Student: The target is the flagellar export chaperone FlgN from Desulfonatronovibrio.

Target sequence: MKIEAGLIRQKQALGLLYSLLEEEFSALLENSPQQVSSIEFSIQELIRQLMDEKEAIKKILTENSFADLNEYKNSLEQGENRIISEEIEDIKVLEEQCSHQAMKNNRIASALAEQSAGMLSFFYDSVTPRQQNVYSAQGRWNDKPSKHTGLLKGRM

Starting minibinder: MRRRRLRRSLRRIRSLIRYAAIILAAIEEKIEDSSDDDDDDDGDDIRELLELFLELMAQLYAIFYAYQRYDFLELI

Modelled complex:
């Protein structure tokens, strides 16, 4: 039946997704944005594949007058029921593993975002002299020639 | 709850990217101003600053992509 093949493909895709999430965790810790971007492209492809597989299974179940996967599973012989039940449980475990790893990756990404906010402020201070408003009138002996230094002030 | 925190994080990252664009414009203006001077040491320093800044922008976009996928992982 095509349902069993779809479950196997889901399980395989989730296994690969978990591996990519672990690679992303390492790439985030290494500050390798090119690696993160490449891995994210592959993750997005796998997530789309997983959504398509889940939708395809739902269509097959509906077309054969099953309400859900449990109803289909319960219509099978005991041996086949056991095999499918094991595949469904394996998928559930992999989904939980992926969710847990994605949470870890998101925590690192949040820390990097706050670090980036601090670095952006540092860059801003480096290209926009802070003392210009106060010391500019008194510090002309040491100042550089500047005409209109209100680059950010004039954007309004 | 999780969706609300994710939406807040995405808004935060979008805000940081916008701020980065303002800083980039300021760096580019400094590069143009320094090219009129005969002192090349200042020009080399600002080009190094630009290179470091572009790496930070790449990191911000990578973080943005990581946050965007979260809704899909919650659905599986």
């Amino acid at each position: 039946m095509k349902i069993e093949a779809g479950l196997i493909r889901q399980k395989q895709a989730l296994g690969l997704l978990y591996s990519l999430l672990e690679e992303e965790f390492s790439a985030l810790l290494e500050n390798s944005p090119q690696q993160v971007s490449s891995i994210e492209f592959s993750i997005q492809e796998l997530i789309r594949q997983l959504m398509d597989e889940k939708e395809a299974i739902k269509k097959i179940l509906t077309e054969n007058s099953f309400a859900d996967l449990n109803e289909y599973k319960n219509s099978l012989e005991q041996g086949e029921n056991r095999i499918i039940s094991e595949e469904i449980e394996d998928i559930k475990v992999l989904e939980e593993q992926c969710s847990h790893q994605a949470m870890k990756n998101n925590r690192i990404a949040s820390a990097l975002a706050e670090q980036s906010a601090g670095m952006l402020s540092f860059f801003y201070d480096s290209v926009t002299p802070r003392q210009q408003n106060v010391y500019s009138a008194q510090g002309r002996w040491n100042d550089k020639p500047s005409k209109h230094t209100g680059l950010l002030k004039g954007r309004m | 709850m999780r969706r609300r925190r994710l939406r807040r994080s995405l808004r935060r990252i979008r805000s940081l990217i916008r701020y980065a664009a303002i800083i980039l414009a300021a760096i580019e203006e400094k590069i143009e101003d320094s090219s009129d001077d005969d002192d090349d040491d200042d020009g080399d320093d600002i080009r190094e600053l630009l290179e470091l800044f572009l790496e930070l922008m790449a990191q911000l976009y990578a973080i943005f992509y990581a946050y965007q996928r979260y809704d899909f992982l919650e659905l599986i």

Tutor: Nothing here is measured; every structure and every effect on binding is a model's prediction.

Student: The first design mutates binder tyrosine 19 to glutamate. In helix 1, the tyrosine rests against the target's Leu120 and Tyr124. What is the expected affinity change?

Tutor: A decrease, and the model can no longer place the binder reliably. Glutamate probably brings a charge to a hydrophobic patch that an aromatic ring covers well. The starting design remains the reference, the best so far.

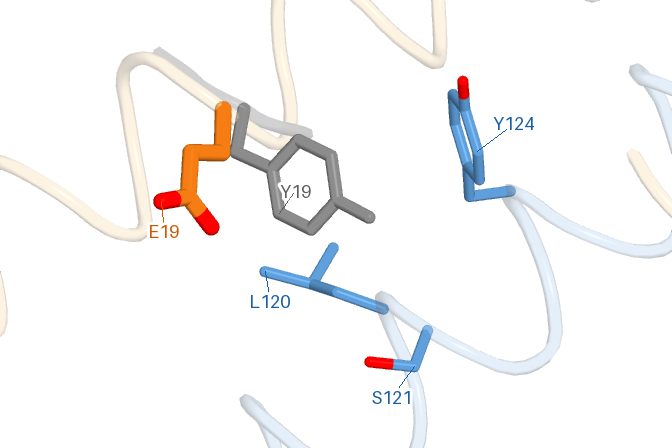
Tyrosine 19 to glutamate, with the old side chain gray, the new one orange, and target Leu120, Ser121 and Tyr124 blue. The close-ups each come from a single predicted structure, whose polar contacts are dashed; the text counts only contacts that most of the models share.

Student: Also in helix 1, arginine 12 forms a salt bridge with target Glu114. Does predicted binding survive arginine 12 to tyrosine intact?

Tutor: Yes, and it improves. Tyrosine lies against Glu114, although binder Ala20 loses touch with target Leu120. A broad ring may serve better here than a flexible ion pair competing with water. This becomes the reference.

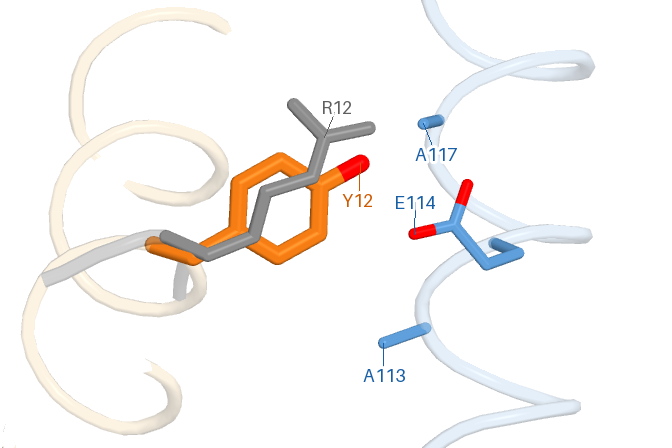
Arginine 12 to tyrosine, beside target Ala113, Glu114 and Ala117.

Student: In helix 2, phenylalanine 53 touches target Leu120 and Phe123, and alanine 62 touches Pro33 and Val36. Does phenylalanine 53 to methionine with alanine 62 to isoleucine give the target a stronger predicted partner?

Tutor: No, a much weaker one, with no dependable placement. Losing the ring could loosen the hydrophobic contact, or isoleucine could crowd its neighbors; this pair cannot separate the two.

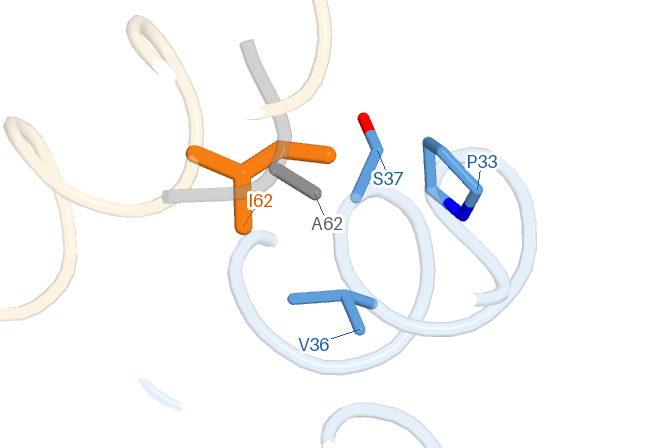
Alanine 62 to isoleucine, near target Pro33, Val36 and Ser37.

Student: Helix 1's leucine 16 meets target Ala113, Ala117 and Leu120, while isoleucine 27 meets Val127. Up, down, or flat: how do leucine 16 to tyrosine and isoleucine 27 to leucine together affect modelled binding?

Tutor: Down, sharply, and the binding arrangement becomes uncertain. Tyrosine may be too large for the space over the alanines, but either mutation could be responsible.

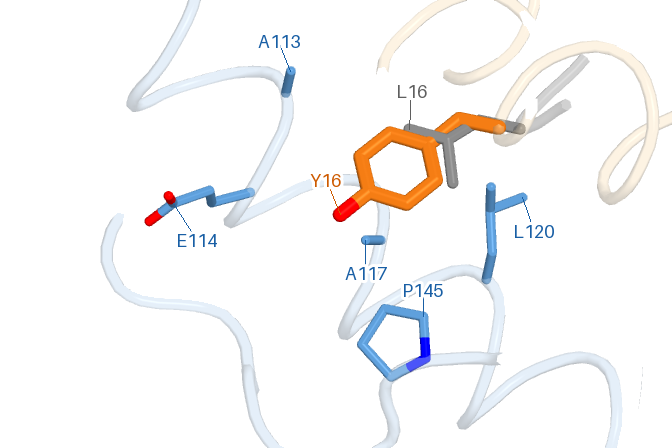
Leucine 16 to tyrosine, near target Ala113, Glu114, Ala117 and Leu120.

Student: Tyrosine 67, in helix 2, lies against target Asn106, Ala109 and Ser110, hydrogen bonding to both their Asn106 and Ser110 backbone and the Ser110 side chain. What affinity change is expected for tyrosine 67 to phenylalanine?

Tutor: An increase. The ring keeps the same neighbors without those hydrogen bonds, and binder Gln59 also loses its bond to target Ser116. Perhaps the hydroxyl's bonds do not repay the cost of taking it out of water. The reference now carries Tyr12 and Phe67.

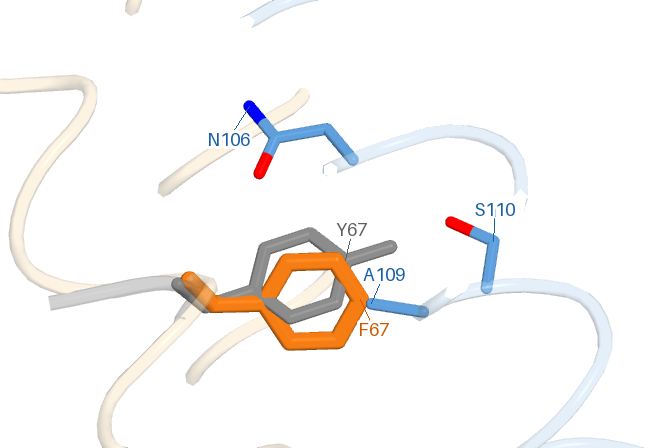
Tyrosine 67 to phenylalanine, beside target Asn106, Ala109 and Ser110.

Student: Nearby, arginine 69 makes salt bridges to target Glu24 and Glu40 and touches Leu21 and Ile43. Does modelled binding survive arginine 69 to glutamate?

Tutor: Yes, intact. Glutamate touches Glu40 and Ile43, with its charge close to both target glutamates. The contacts don't explain why that is tolerated, but the salt bridges seem to add little. The reference keeps arginine.

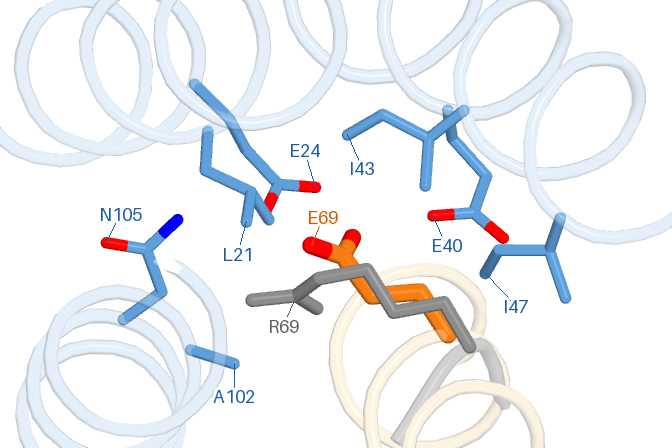
Arginine 69 to glutamate, among target Leu21, Glu24, Glu40 and Ile43.

Student: Take alanine 62 to valine alone, where the alanine faces target Pro33 and Val36. Is that predicted to be a stronger partner than the reference?

Tutor: No, a far weaker one. Valine touches the same residues, while binder Gln59 regains its bond to target Ser116 and binder Arg69 leaves Ile43. Those shifts hardly explain so large a drop. Valine's branch near the backbone may fit awkwardly, and it favors helices less than alanine does.

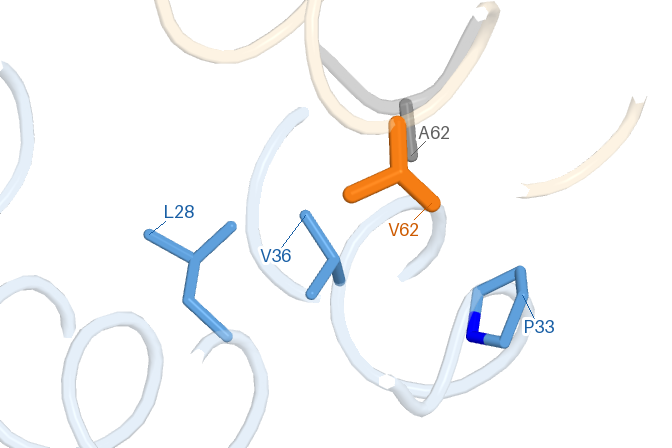
Alanine 62 to valine, near target Leu28, Pro33 and Val36.

Student: Leucine 49, in helix 2, leans on target Phe123. Up, down, or flat: what does leucine 49 to alanine do to predicted binding?

Tutor: Down. Alanine only grazes Phe123. Target Leu120 trades binder Leu60 for Ala20, and binder Gln59 reaches Pro33. A methyl group is probably too short to cover the target's ring.

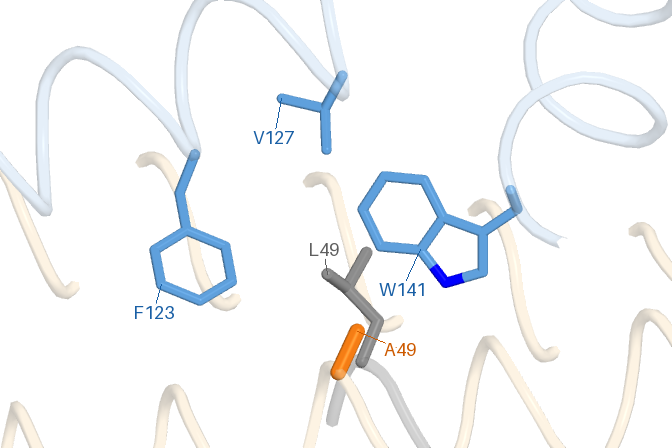
Leucine 49 to alanine, near target Phe123, Val127 and Trp141.

Student: What affinity change is expected for leucine 16 to valine, at the position over target Ala113, Ala117 and Leu120?

Tutor: A large decrease, with no trustworthy model of the complex. Valine is hydrophobic too, but it is shorter and branches earlier, so it may fail to fill the space leucine occupies.

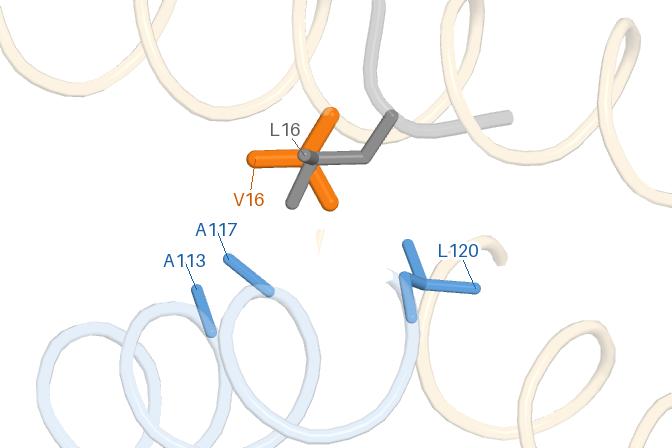
Leucine 16 to valine, facing target Ala113, Ala117 and Leu120.

Student: Does predicted binding survive leucine 49 to methionine, replacing the leucine against target Phe123?

Tutor: Yes, essentially unchanged. Methionine keeps Phe123 and extends to Ser126 and Val127, and binder Gln59 bonds to target Ser116. Together with the alanine result, this suggests that reaching Phe123 matters and reaching farther adds little. Leucine stays.

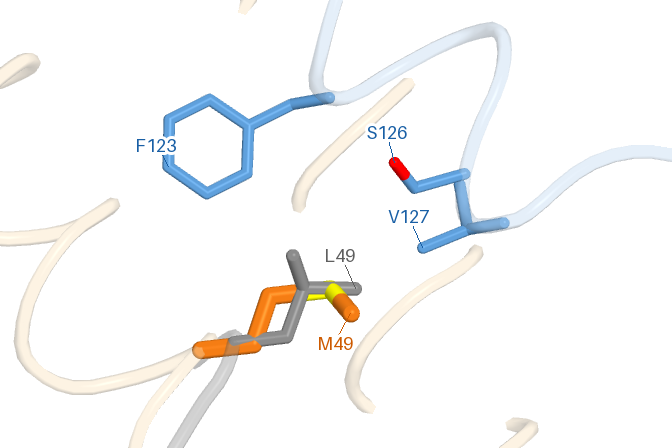
Leucine 49 to methionine, beside target Phe123, Ser126 and Val127.

Student: Leucine 16 to isoleucine keeps the side chain's size against target Ala113, Ala117 and Leu120. Does it make a stronger partner in the model?

Tutor: No, a much weaker one, whose position on the target is uncertain. Since size and hydrophobicity barely change, shape is the likely issue. Isoleucine, like valine, branches right next to the backbone, whereas leucine branches one carbon farther out.

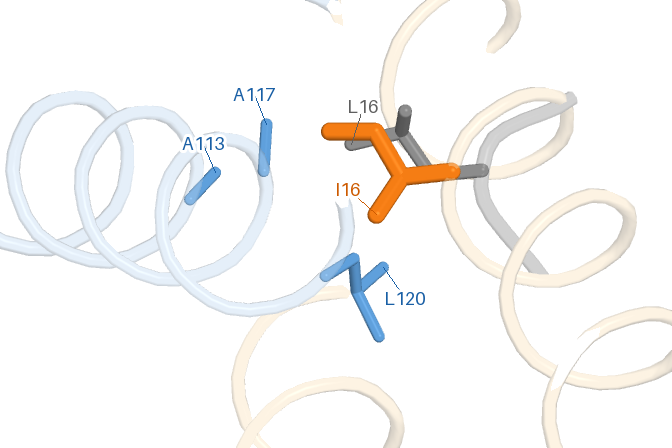
Leucine 16 to isoleucine, facing target Ala113, Ala117 and Leu120.

Student: Helix 2's leucine 56 sits among target Ser116, Met119, Leu120 and Phe123. Is computed binding up, down, or flat with leucine 56 to phenylalanine?

Tutor: Down. Phenylalanine keeps those neighbors, but binder Leu60 loses target Ser116, while binder Tyr12 gains Ala113. The rigid ring may push the helix aside at a spot leucine already fills.

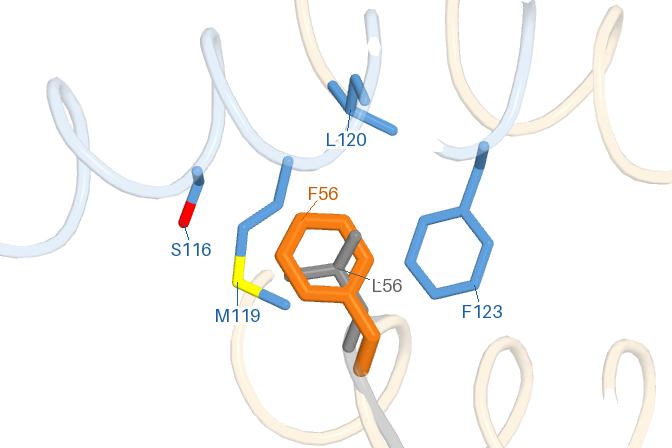
Leucine 56 to phenylalanine, among target Ser116, Met119, Leu120 and Phe123.

Student: Alanine 58 touches target Pro33, and alanine 62, a helical turn later, touches Pro33 and Val36. What is the expected affinity change for alanine 58 to isoleucine plus alanine 62 to lysine?

Tutor: A decrease. Both keep their contacts, and binder Gln59 bonds to target Ser116. Neither mutation can be singled out, but every design enlarging position 62 so far fares worse, which suggests limited room there.

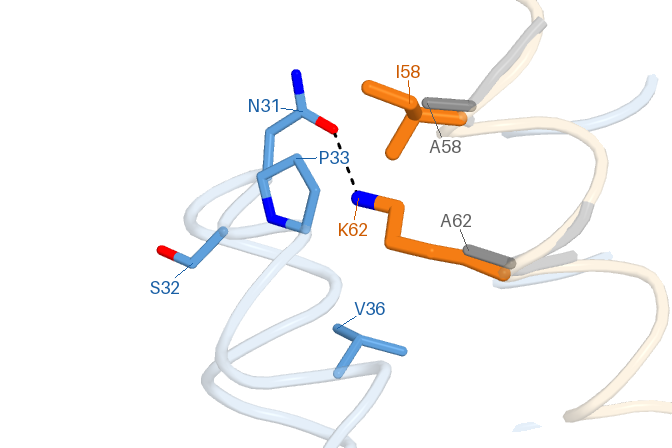
Alanine 58 to isoleucine and alanine 62 to lysine, near target Asn31, Ser32, Pro33 and Val36.

Student: Serine 9, in helix 1, has no steady target contact, while arginine 69 pairs with target Glu24 and Glu40 and touches Leu21 and Ile43. Does predicted binding survive serine 9 to asparagine with arginine 69 to asparagine?

Tutor: Yes, and it improves greatly. Asn9 hydrogen bonds to target Asn106 and Ser110. Asn69 bonds to Glu40's backbone and side chain and nestles against Ile43, Gln44 and Ile47. Binder Met1 gains target Ala102 and Met103, and Tyr12 gains Ala113, while binder Leu60, Ile63 and Tyr70 lose some contact. Compact amides, which both donate and accept hydrogen bonds, plausibly suit these polar spots, though the credit cannot be divided. Both join the reference.

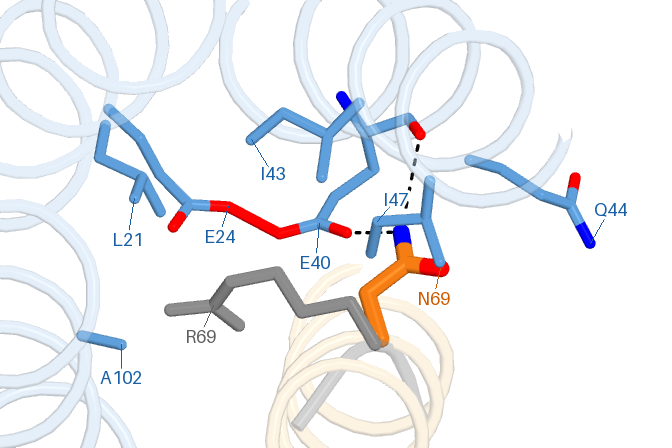
Arginine 69 to asparagine, among target Glu24, Glu40, Ile43, Gln44 and Ile47.

Student: Helix 1's isoleucine 23 contacts target Leu120, Phe123 and Tyr124, and leucine 49 also contacts Phe123. Does isoleucine 23 to leucine with leucine 49 to serine give a stronger predicted partner?

Tutor: No, a far weaker one. Leu23 keeps Leu120 and Tyr124 but loses Phe123, which Ser49 scarcely reaches. Binder Met1 also loses its contacts, though Ala20 and Leu60 gain some. Uncovering Phe123 from both helices is a plausible cause, with each mutation's share unknown.

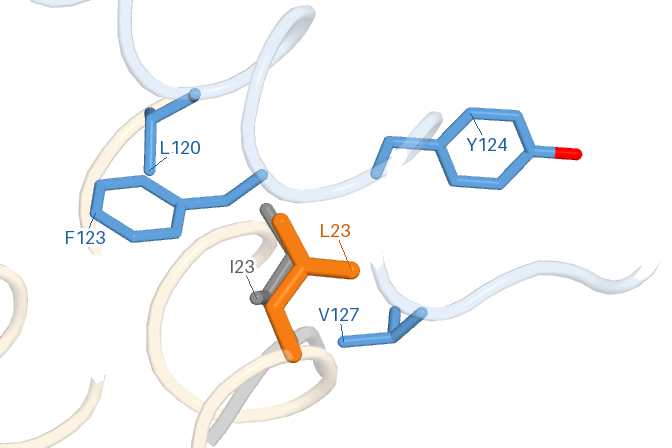
Isoleucine 23 to leucine, near target Leu120, Phe123, Tyr124 and Val127.

Student: Alanine 26, in helix 1, touches target Val127. Up, down, or flat: how does alanine 26 to glutamine affect modelled binding?

Tutor: Flat. Glutamine still touches Val127, probably with room to point its amide toward water. Binder Met1 lets go, while Arg2 engages target Ser99 and Met103, and Asn69 settles against Glu40. The reference keeps alanine.

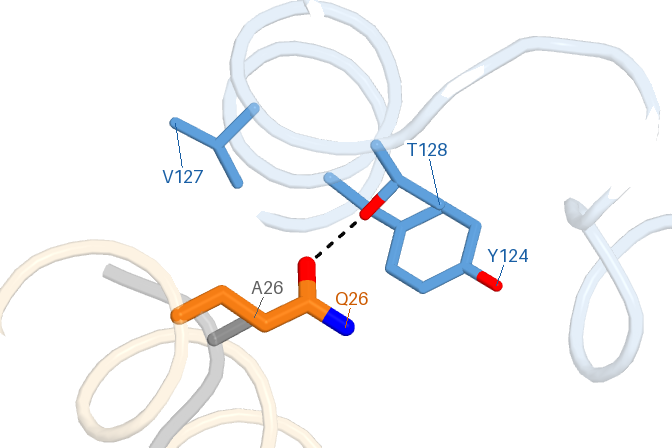
Alanine 26 to glutamine, near target Tyr124, Val127 and Thr128.

Student: In helix 1, arginine 5 just brushes target Asn106, and asparagine 9 bonds to Asn106 and Ser110. What affinity change is expected for arginine 5 to glutamine with asparagine 9 to glutamate?

Tutor: A large decrease, and the model cannot settle on a placement. Glutamate is longer and charged and cannot donate hydrogen bonds as asparagine does. That may spoil the pairing, but losing the arginine could also contribute.

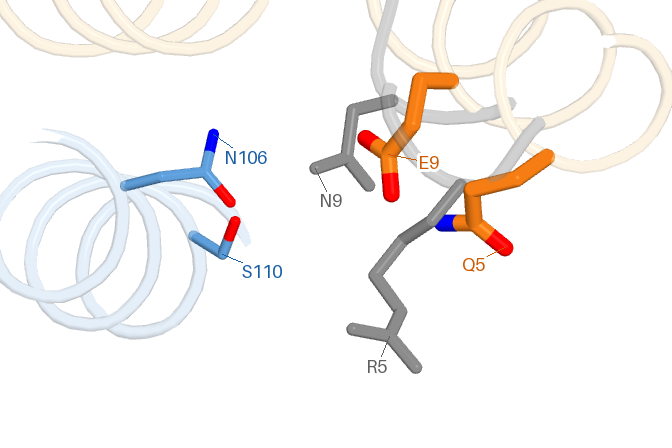
Arginine 5 to glutamine and asparagine 9 to glutamate, near target Asn106 and Ser110.

Student: Which design is best overall?

Tutor: The one carrying Asn9, Tyr12, Phe67 and Asn69. It is predicted to bind far better than the start, with a confidently modelled interface.

Final sequence: MRRRRLRRNLRYIRSLIRYAAIILAAIEEKIEDSSDDDDDDDGDDIRELLELFLELMAQLYAIFYAFQNYDFLELI

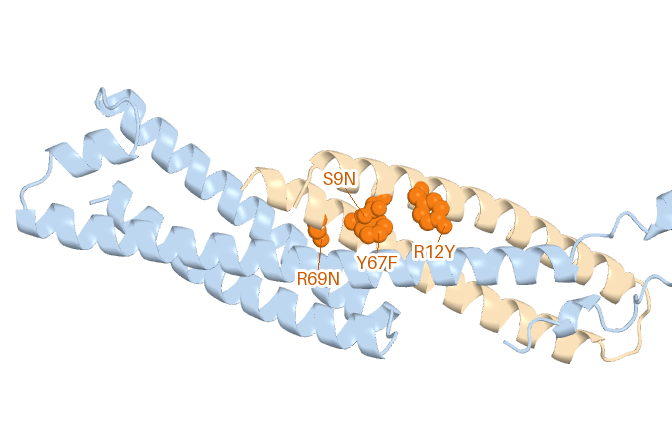
The final complex, with the target pale blue, the binder pale orange, and side chains that differ from the start as orange spheres.

Student: What does this target want from a binder?

Tutor: The predictions favor close hydrophobic cover of the target's helical face from Ala113 to Val127, especially Leu120 and Phe123. On the binder, that means leucine at 16 and 56, tyrosine at 19, and leucine or methionine at 49. Ile23 and Phe53 share that patch, though they are only changed in pairs. Position 62 does best as alanine against target Pro33 and Val36.

Beyond that core, the predictions prefer tyrosine at 12, phenylalanine at 67, and asparagines together at 9 and 69, bonding to target Asn106, Ser110 and Glu40. The starting salt bridges appear dispensable, and position 26 tolerates glutamine.

They disfavor valine or isoleucine at 16, extra bulk at 56 or 62, a short side chain at 49, and glutamate at 19 and possibly at 9.